The target is a ThiS family protein from Acidilobus.

Target sequence: MGKVKVKFLGYIADLAGASEAEVDVEGEARVEDIAPVIRKLRRSDYVLLVDGKGAEPNTPVRPGSVVVILPETGGG

Starting nanobody, numbered sequentially along the chain: QVQLQESGGGLVQAGGSLRLSCKASGIPVSSYLMTWYRQAPGKERELVALITPGGFADTVDSVKGRFTISRDNVQNTVYLEMNNLKPEDTAVYYCNALNTSTGVQYWGQGTQVTVSS

This is the structural model for those sequences.
Amino acid sequence: MGKVKVKFLGYIADLAGASEAEVDVEGEARVEDIAPVIRKLRRSDYVLLVDGKGAEPNTPVRPGSVVVILPETGGG
Amino acid sequence: QVQLQESGGGLVQAGGSLRLSCKASGIPVSSYLMTWYRQAPGKERELVALITPGGFADTVDSVKGRFTISRDNVQNTVYLEMNNLKPEDTAVYYCNALNTSTGVQYWGQGTQVTVSS
């Protein structure tokens, strides 16, 4: 058991109710499970990073990872 | 050949200012997620600021109000303006370009920023 840190940027922080969260995880979890706010968004509306690498809603994350969720504002 | 070249680092007194540049060749900065990271001795590399292809720009809480990221698509350069610098900001600063669709990314070699008290 350990923690994943999640950072919510832009309007996504308002939707999530916080700019940061720490989520307890046993083994692995998916980004969409630890940050369910993204289920309220179209995939084209946001960008996901896990430890600085591009990620998807189903990307596994482990304790000690940092997840960043930010708006995509240019197109689409 | 893709290259990211950081410049503008140096030694500065606390309270001072610096502007870092990340000049890209081989890719247009406007099509990549451009990010500044920093790494202090003995610490992990940490996110500082980013700007998306769509123009969303932001900084982390620890530097909010002091640092600003911007992009010049004509010069193909990303900037980090750093004001009211603190000794805690001392680190090597790295520019990163990430294509969020392919996962391909490029790193610069870094520029040293040293803030003395």

All structures and binding effects described here come from computation, not from measurement.

The first round tests Phe56Trp in the binder's CDR2, where the phenyl ring lies against target Leu9, Gly10, Leu70, Pro71 and Thr73. The variant's predicted affinity sinks below that of the parent, the best design so far. It cannot be placed reliably on the target, perhaps because the indole is too large for this site.

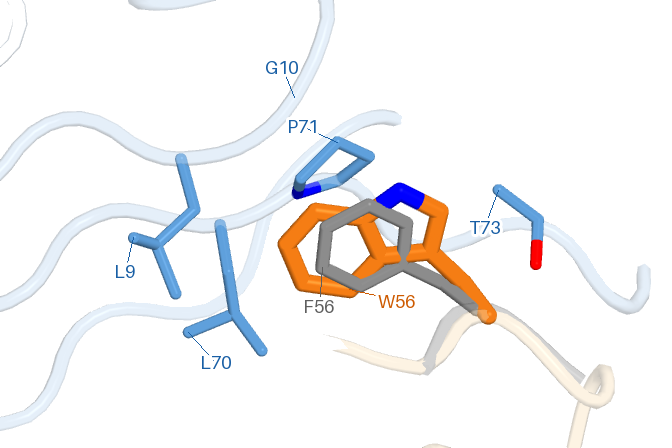
Phe56Trp overlaid on the parent's pose near target Leu9, Leu70 and Pro71, with the old side chain gray, the new one orange and target residues blue. The close-ups each come from a single predicted structure, whose polar contacts are dashed; the text follows the consensus of the predictions, so the two can differ.

Asp58Val replaces a CDR2 carboxylate that only grazes target Leu9 and Gly10. With this swap, the binder's modelled hold loosens. The binding geometry becomes uncertain, which suggests that a polar group matters here despite its light contact.

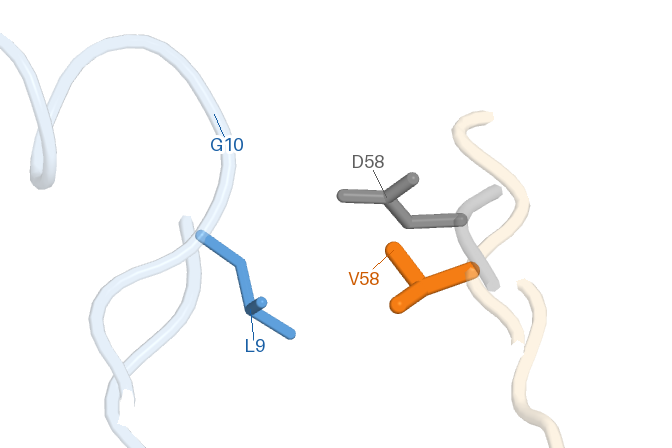
Asp58Val beside target Leu9 and Gly10.

Leu50Met alters a CDR2 side chain resting on target Leu9 and Leu70. Introduced into this binder, it is a setback for predicted binding. No dependable pose emerges, and flexible, unbranched methionine may fit these leucines less snugly than a branched residue.

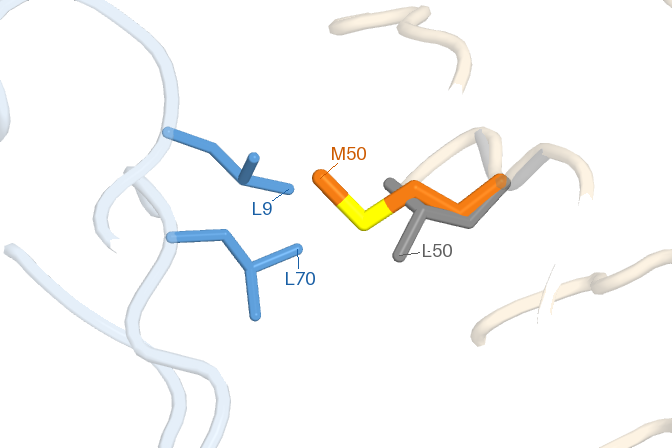
Leu50Met overlaid on the parent's pose near target Leu9 and Leu70.

Phe56Glu is evaluated next, putting an acid in place of the ring that spans target Leu9, Leu70 and their neighbors. The result is a looser predicted binder than the parent. Its placement is unresolved, plausibly because a charge is costly to bury against this largely nonpolar surface.

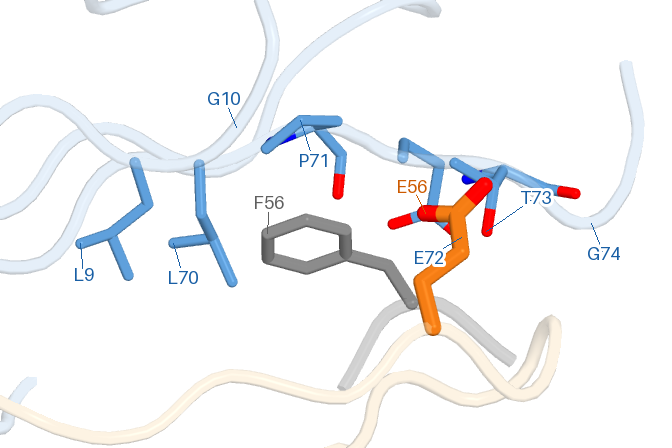
Phe56Glu overlaid on the parent's pose near target Leu9, Leu70 and Glu72.

Phe56Leu exchanges the same ring, which reaches from target Leu9 to Thr73, for an aliphatic group. The variant's affinity probably falls below the parent's. Again the complex is poorly defined, so hydrophobicity alone seems insufficient without the ring's broad, flat face.

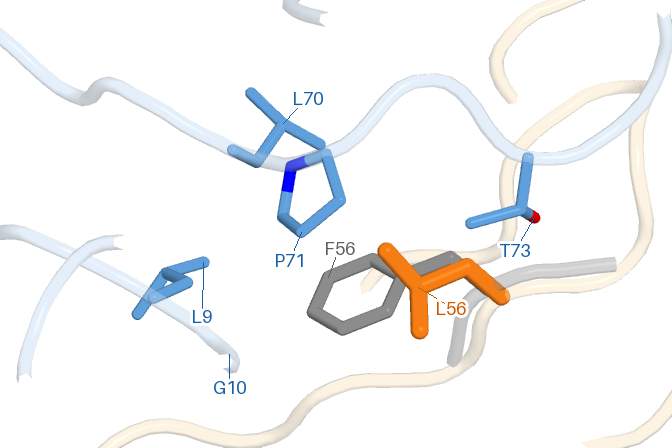
Phe56Leu overlaid on the parent's pose near target Leu9, Leu70 and Pro71.

Leu33Thr changes the CDR1 residue that leans on target Leu49. With threonine, the computed grip weakens. No trustworthy pose is found, and the shorter, more polar side chain probably covers the target's leucine less well.

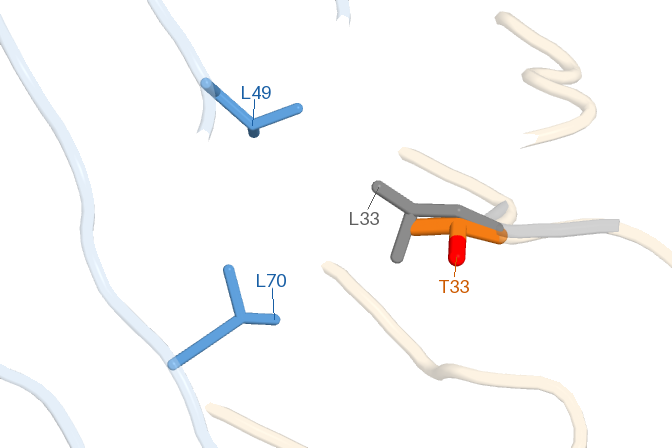
Leu33Thr overlaid on the parent's pose near target Leu49 and Leu70.

Leu50Asp brings a charge to the binder position facing target Leu9 and Leu70. It is a large setback for predicted binding. The variant has no settled placement, likely because the carboxylate would give up water for leucines that cannot hydrogen-bond to it through their side chains.

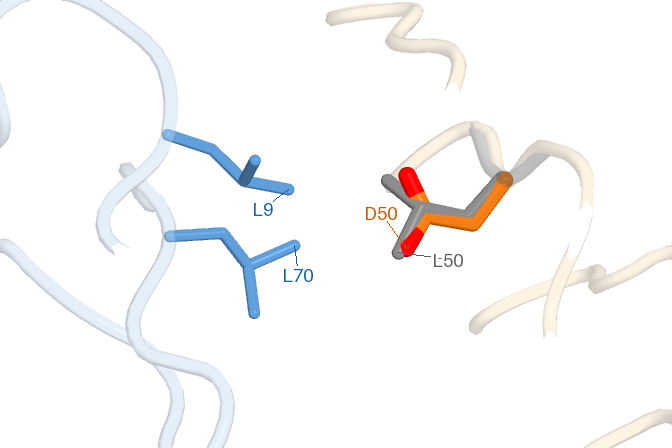
Leu50Asp overlaid on the parent's pose near target Leu9 and Leu70.

Leu98Gly removes a CDR3 side chain that skims target Leu49, Gly52, Lys53 and Gly54. The resulting nanobody is expected to bind more loosely than the parent. Its pose is uncertain, and the leucine may support the loop's shape as well as supplying a little nonpolar contact.

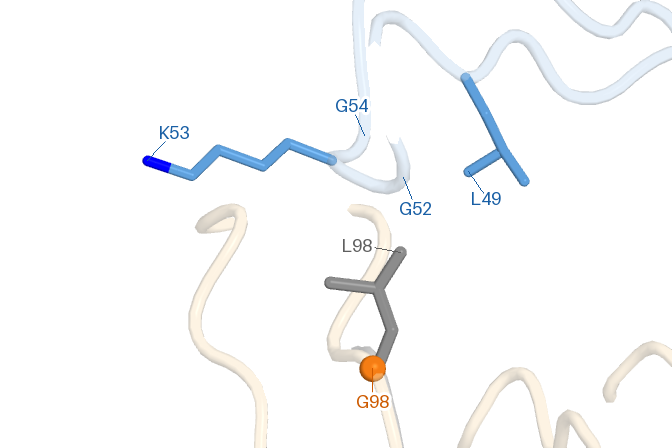
Leu98Gly beside target Leu49, Gly52, Lys53 and Gly54.

Gly55Asn adds a side chain at a CDR2 position in marginal contact with target Thr73. The variant's predicted affinity rises far above the parent's, and it becomes the new parent. Asn55 itself only brushes target Gly74, but the neighboring binder Gly54 gains a backbone-to-backbone hydrogen bond with that residue. The benefit therefore seems indirect, with asparagine perhaps favoring a turn that aligns the two backbones.

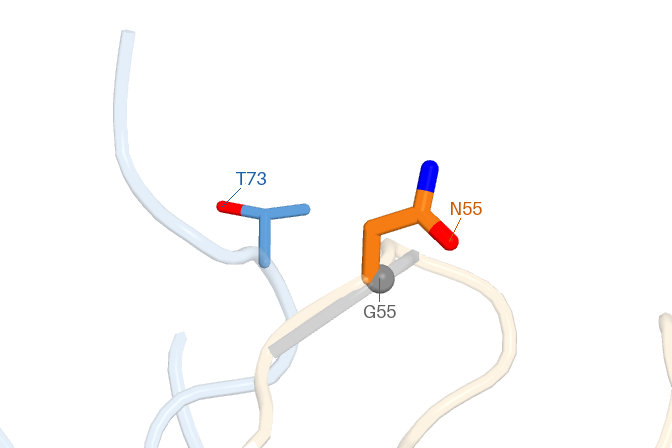
Gly55Asn beside target Thr73.

Leu50Ile moves the branch point of the binder side chain that meets target Leu9 and Leu70. With isoleucine, the modelled hold tightens, and the swap is carried forward. Ile50 keeps Leu70 but not Leu9, while binder Leu33 shifts from target Leu49 to Val47 and binder Phe56 loses a contact with target Gly74. These changes do not explain the gain, although β-branched isoleucine may steady the binder's strand while staying nonpolar.

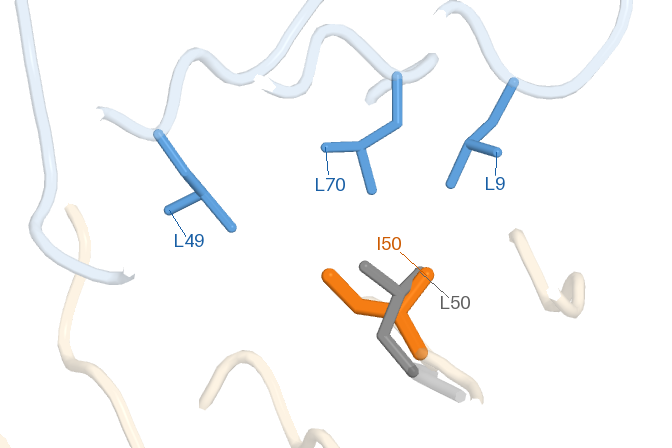
Leu50Ile beside target Leu9, Leu49 and Leu70.

Phe56Gly deletes the binder ring that covers target Leu9, Gly10, Leu70, Pro71 and Thr73. In this parent, the swap is a major setback for predicted binding. No reliable complex forms in the model, consistent with the loss of a central anchor that none of the tested residues replaces.

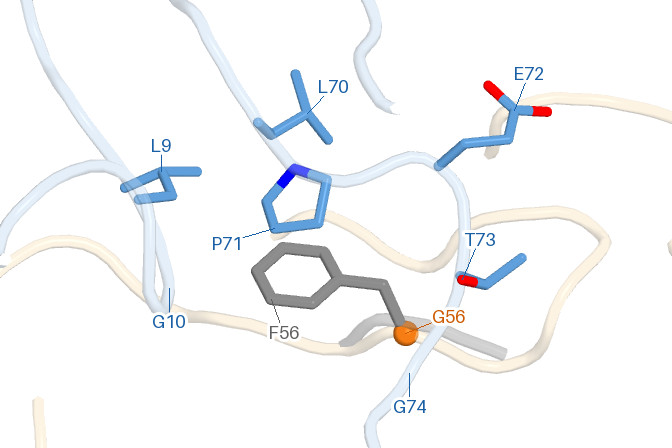
Phe56Gly overlaid on the parent's pose near target Leu9, Leu70 and Pro71.

The next round evaluates Gly54Asn, at the CDR2 glycine whose backbone hydrogen-bonds to that of target Gly74. The variant is a far looser predicted binder than the parent. Its pose is undetermined, and a side chain here may crowd the target's tail or disfavor a backbone shape that glycine adopts easily.

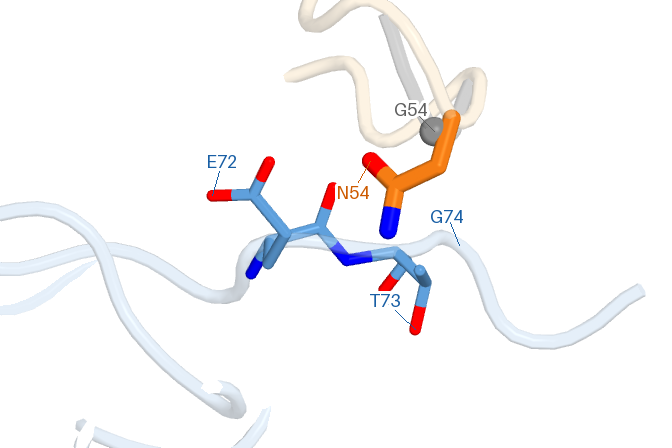
Binder Gly54Asn overlaid on the parent's pose near target Glu72, Thr73 and Gly74.

Gly103Asn changes a CDR3 residue with no consistent target contact. The variant's affinity probably rises above the parent's, and it takes over as parent. Asn103 lies against target Lys53 and Gly54 and hydrogen-bonds to the latter's backbone. Binder Leu98 also settles against target Lys53, while binder Leu33 leaves target Val47. A short amide appears well suited to the exposed backbone of this glycine-containing loop.

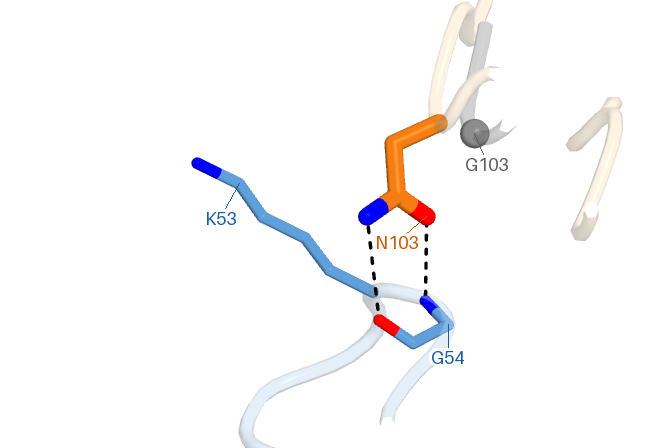
Gly103Asn beside target Lys53 and Gly54.

Leu33Trp enlarges the CDR1 residue that, in the current parent, is back against target Leu49. With tryptophan, the predicted hold loosens sharply, and the variant cannot be positioned with confidence. Together with the threonine result, this suggests a space suited to a medium-sized nonpolar side chain.

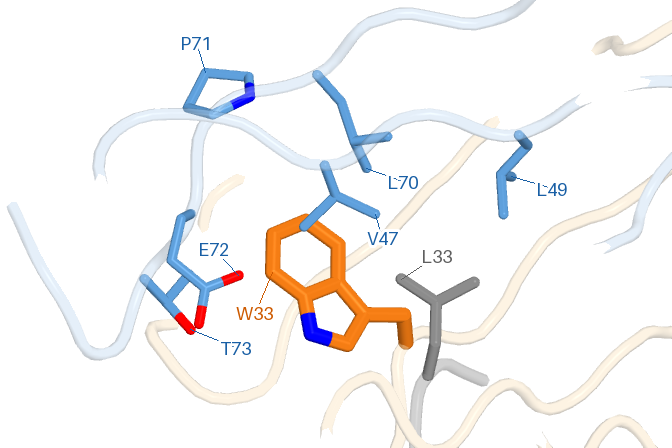
Leu33Trp near target Val47, Leu49 and Leu70.

Thr59Ile replaces a CDR2 residue that lightly touches target Leu9. The swap is a large setback for computed binding. Ile59 makes no lasting contact with the target, but so small a change at the interface does not account for the size of the loss.

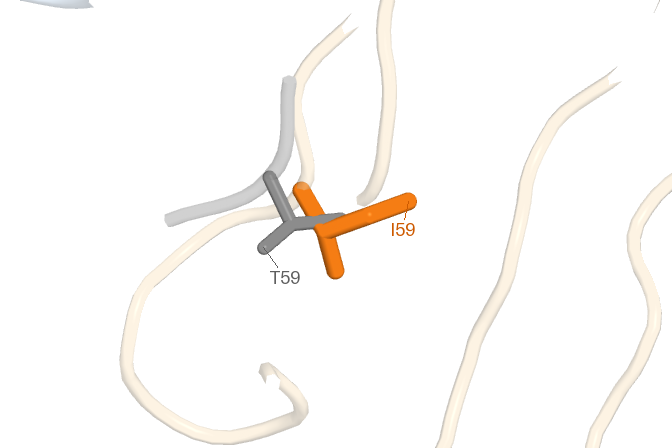
Thr59Ile, with no target residue close enough to be drawn.

Asp58Met is evaluated in a parent where binder Asp58 hydrogen-bonds to the backbone of target Gly10. The result is expected to bind far more loosely. Met58 rests on target Leu9 instead, and binder Gln105 loses its hydrogen bond to the backbone of target Gly52. As with valine, a nonpolar side chain seems a poor substitute for one that can pair with the target's backbone.

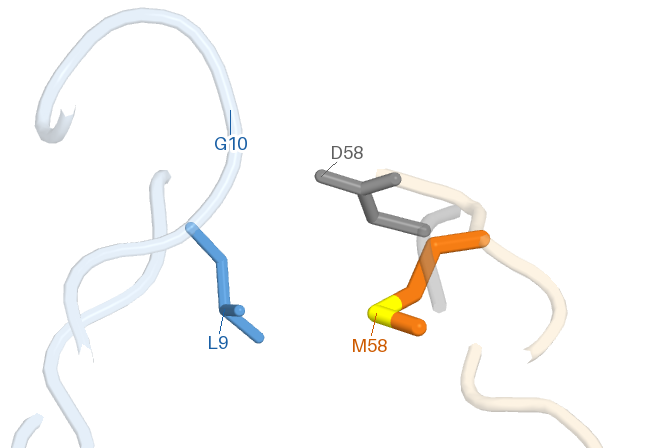
Asp58Met beside target Leu9 and Gly10.

Leu98Gln puts an amide in place of the CDR3 leucine lying along target Lys53. The variant's predicted affinity sinks below the parent's. Gln98 keeps that contact and hydrogen-bonds to the backbone of target Gly52 and Gly54, but binder Asn103 no longer rests on Lys53. The added bonds may not repay the cost of desolvating the amide and disturbing its neighbor, and leucine is preferred to both glutamine and glycine.

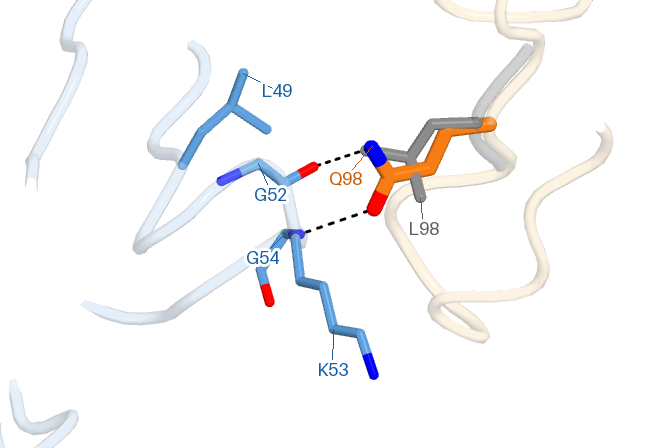
Leu98Gln beside target Gly52, Lys53 and Gly54.

Thr52Glu changes a CDR2 residue that hydrogen-bonds to the backbone of target Glu72. With glutamate, the modelled hold weakens greatly. No credible pose remains, probably because the longer side chain lacks threonine's hydroxyl and brings a negative charge near the target's own glutamate.

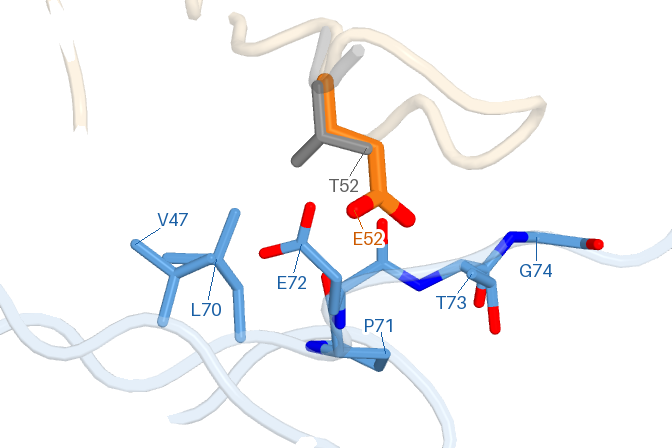
Thr52Glu overlaid on the parent's pose near target Leu70, Pro71 and Glu72.

Asn103Leu replaces the CDR3 amide that touches target Lys53 and hydrogen-bonds to the backbone of target Gly54. It is a severe setback for predicted binding. Leu103 still contacts target Gly54, but the hydrogen bond is gone, and neither it nor binder Leu98 rests on Lys53. Binder Leu33 and Thr100 gain contact with target Val47, and binder Thr52 with target Glu72. These gains apparently cannot offset the lost hold on the Lys53 loop.

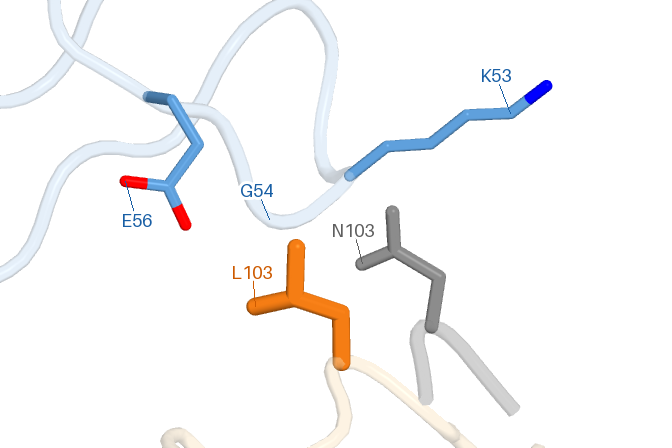
Asn103Leu beside target Lys53, Gly54 and Glu56.

The best design overall is Leu50Ile + Gly55Asn + Gly103Asn, which has a confidently modelled interface and is predicted to bind far better than the starting nanobody.

Final sequence: QVQLQESGGGLVQAGGSLRLSCKASGIPVSSYLMTWYRQAPGKERELVAIITPGNFADTVDSVKGRFTISRDNVQNTVYLEMNNLKPEDTAVYYCNALNTSTNVQYWGQGTQVTVSS

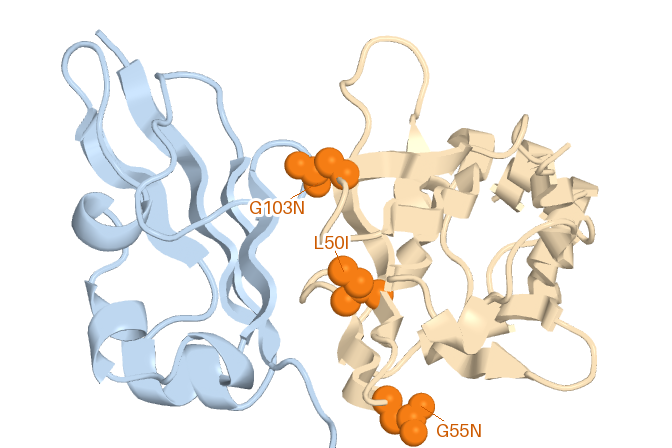
The whole final complex, with the target pale blue, the binder pale orange and the side chains that differ from the start shown as orange spheres.

For this target, the predictions favor closely fitted nonpolar side chains surrounded by hydrogen bonds to exposed backbone. Binder Phe56 covers the patch around target Leu9, Leu70 and Pro71, with Ile50 on target Leu70 and Leu33 on target Leu49. These positions call for a phenyl ring, a β-branched aliphatic group and a medium-sized hydrophobe, respectively. Framework Leu47 on target Val68 extends this surface, although it is not varied here.

Around that core, the predictions favor binder Thr52 and Asp58 for the backbone of target Glu72 and Gly10, and binder Gly54 followed by Asn55 for backbone pairing with target Gly74. In CDR3, Leu98 and Asn103 suit the target loop around Lys53, with binder Gln105 bonding to target Gly52. Binder position 59 does better as threonine than as isoleucine, for unclear reasons.

The predictions disfavor acids at binder positions 50, 52 and 56, tryptophan at 33 or 56, and smaller side chains at 33, 56 or 98. They also argue against replacing binder Gly54 with asparagine, and against trading the hydrogen-bonding groups at 58 and 103 for nonpolar contact.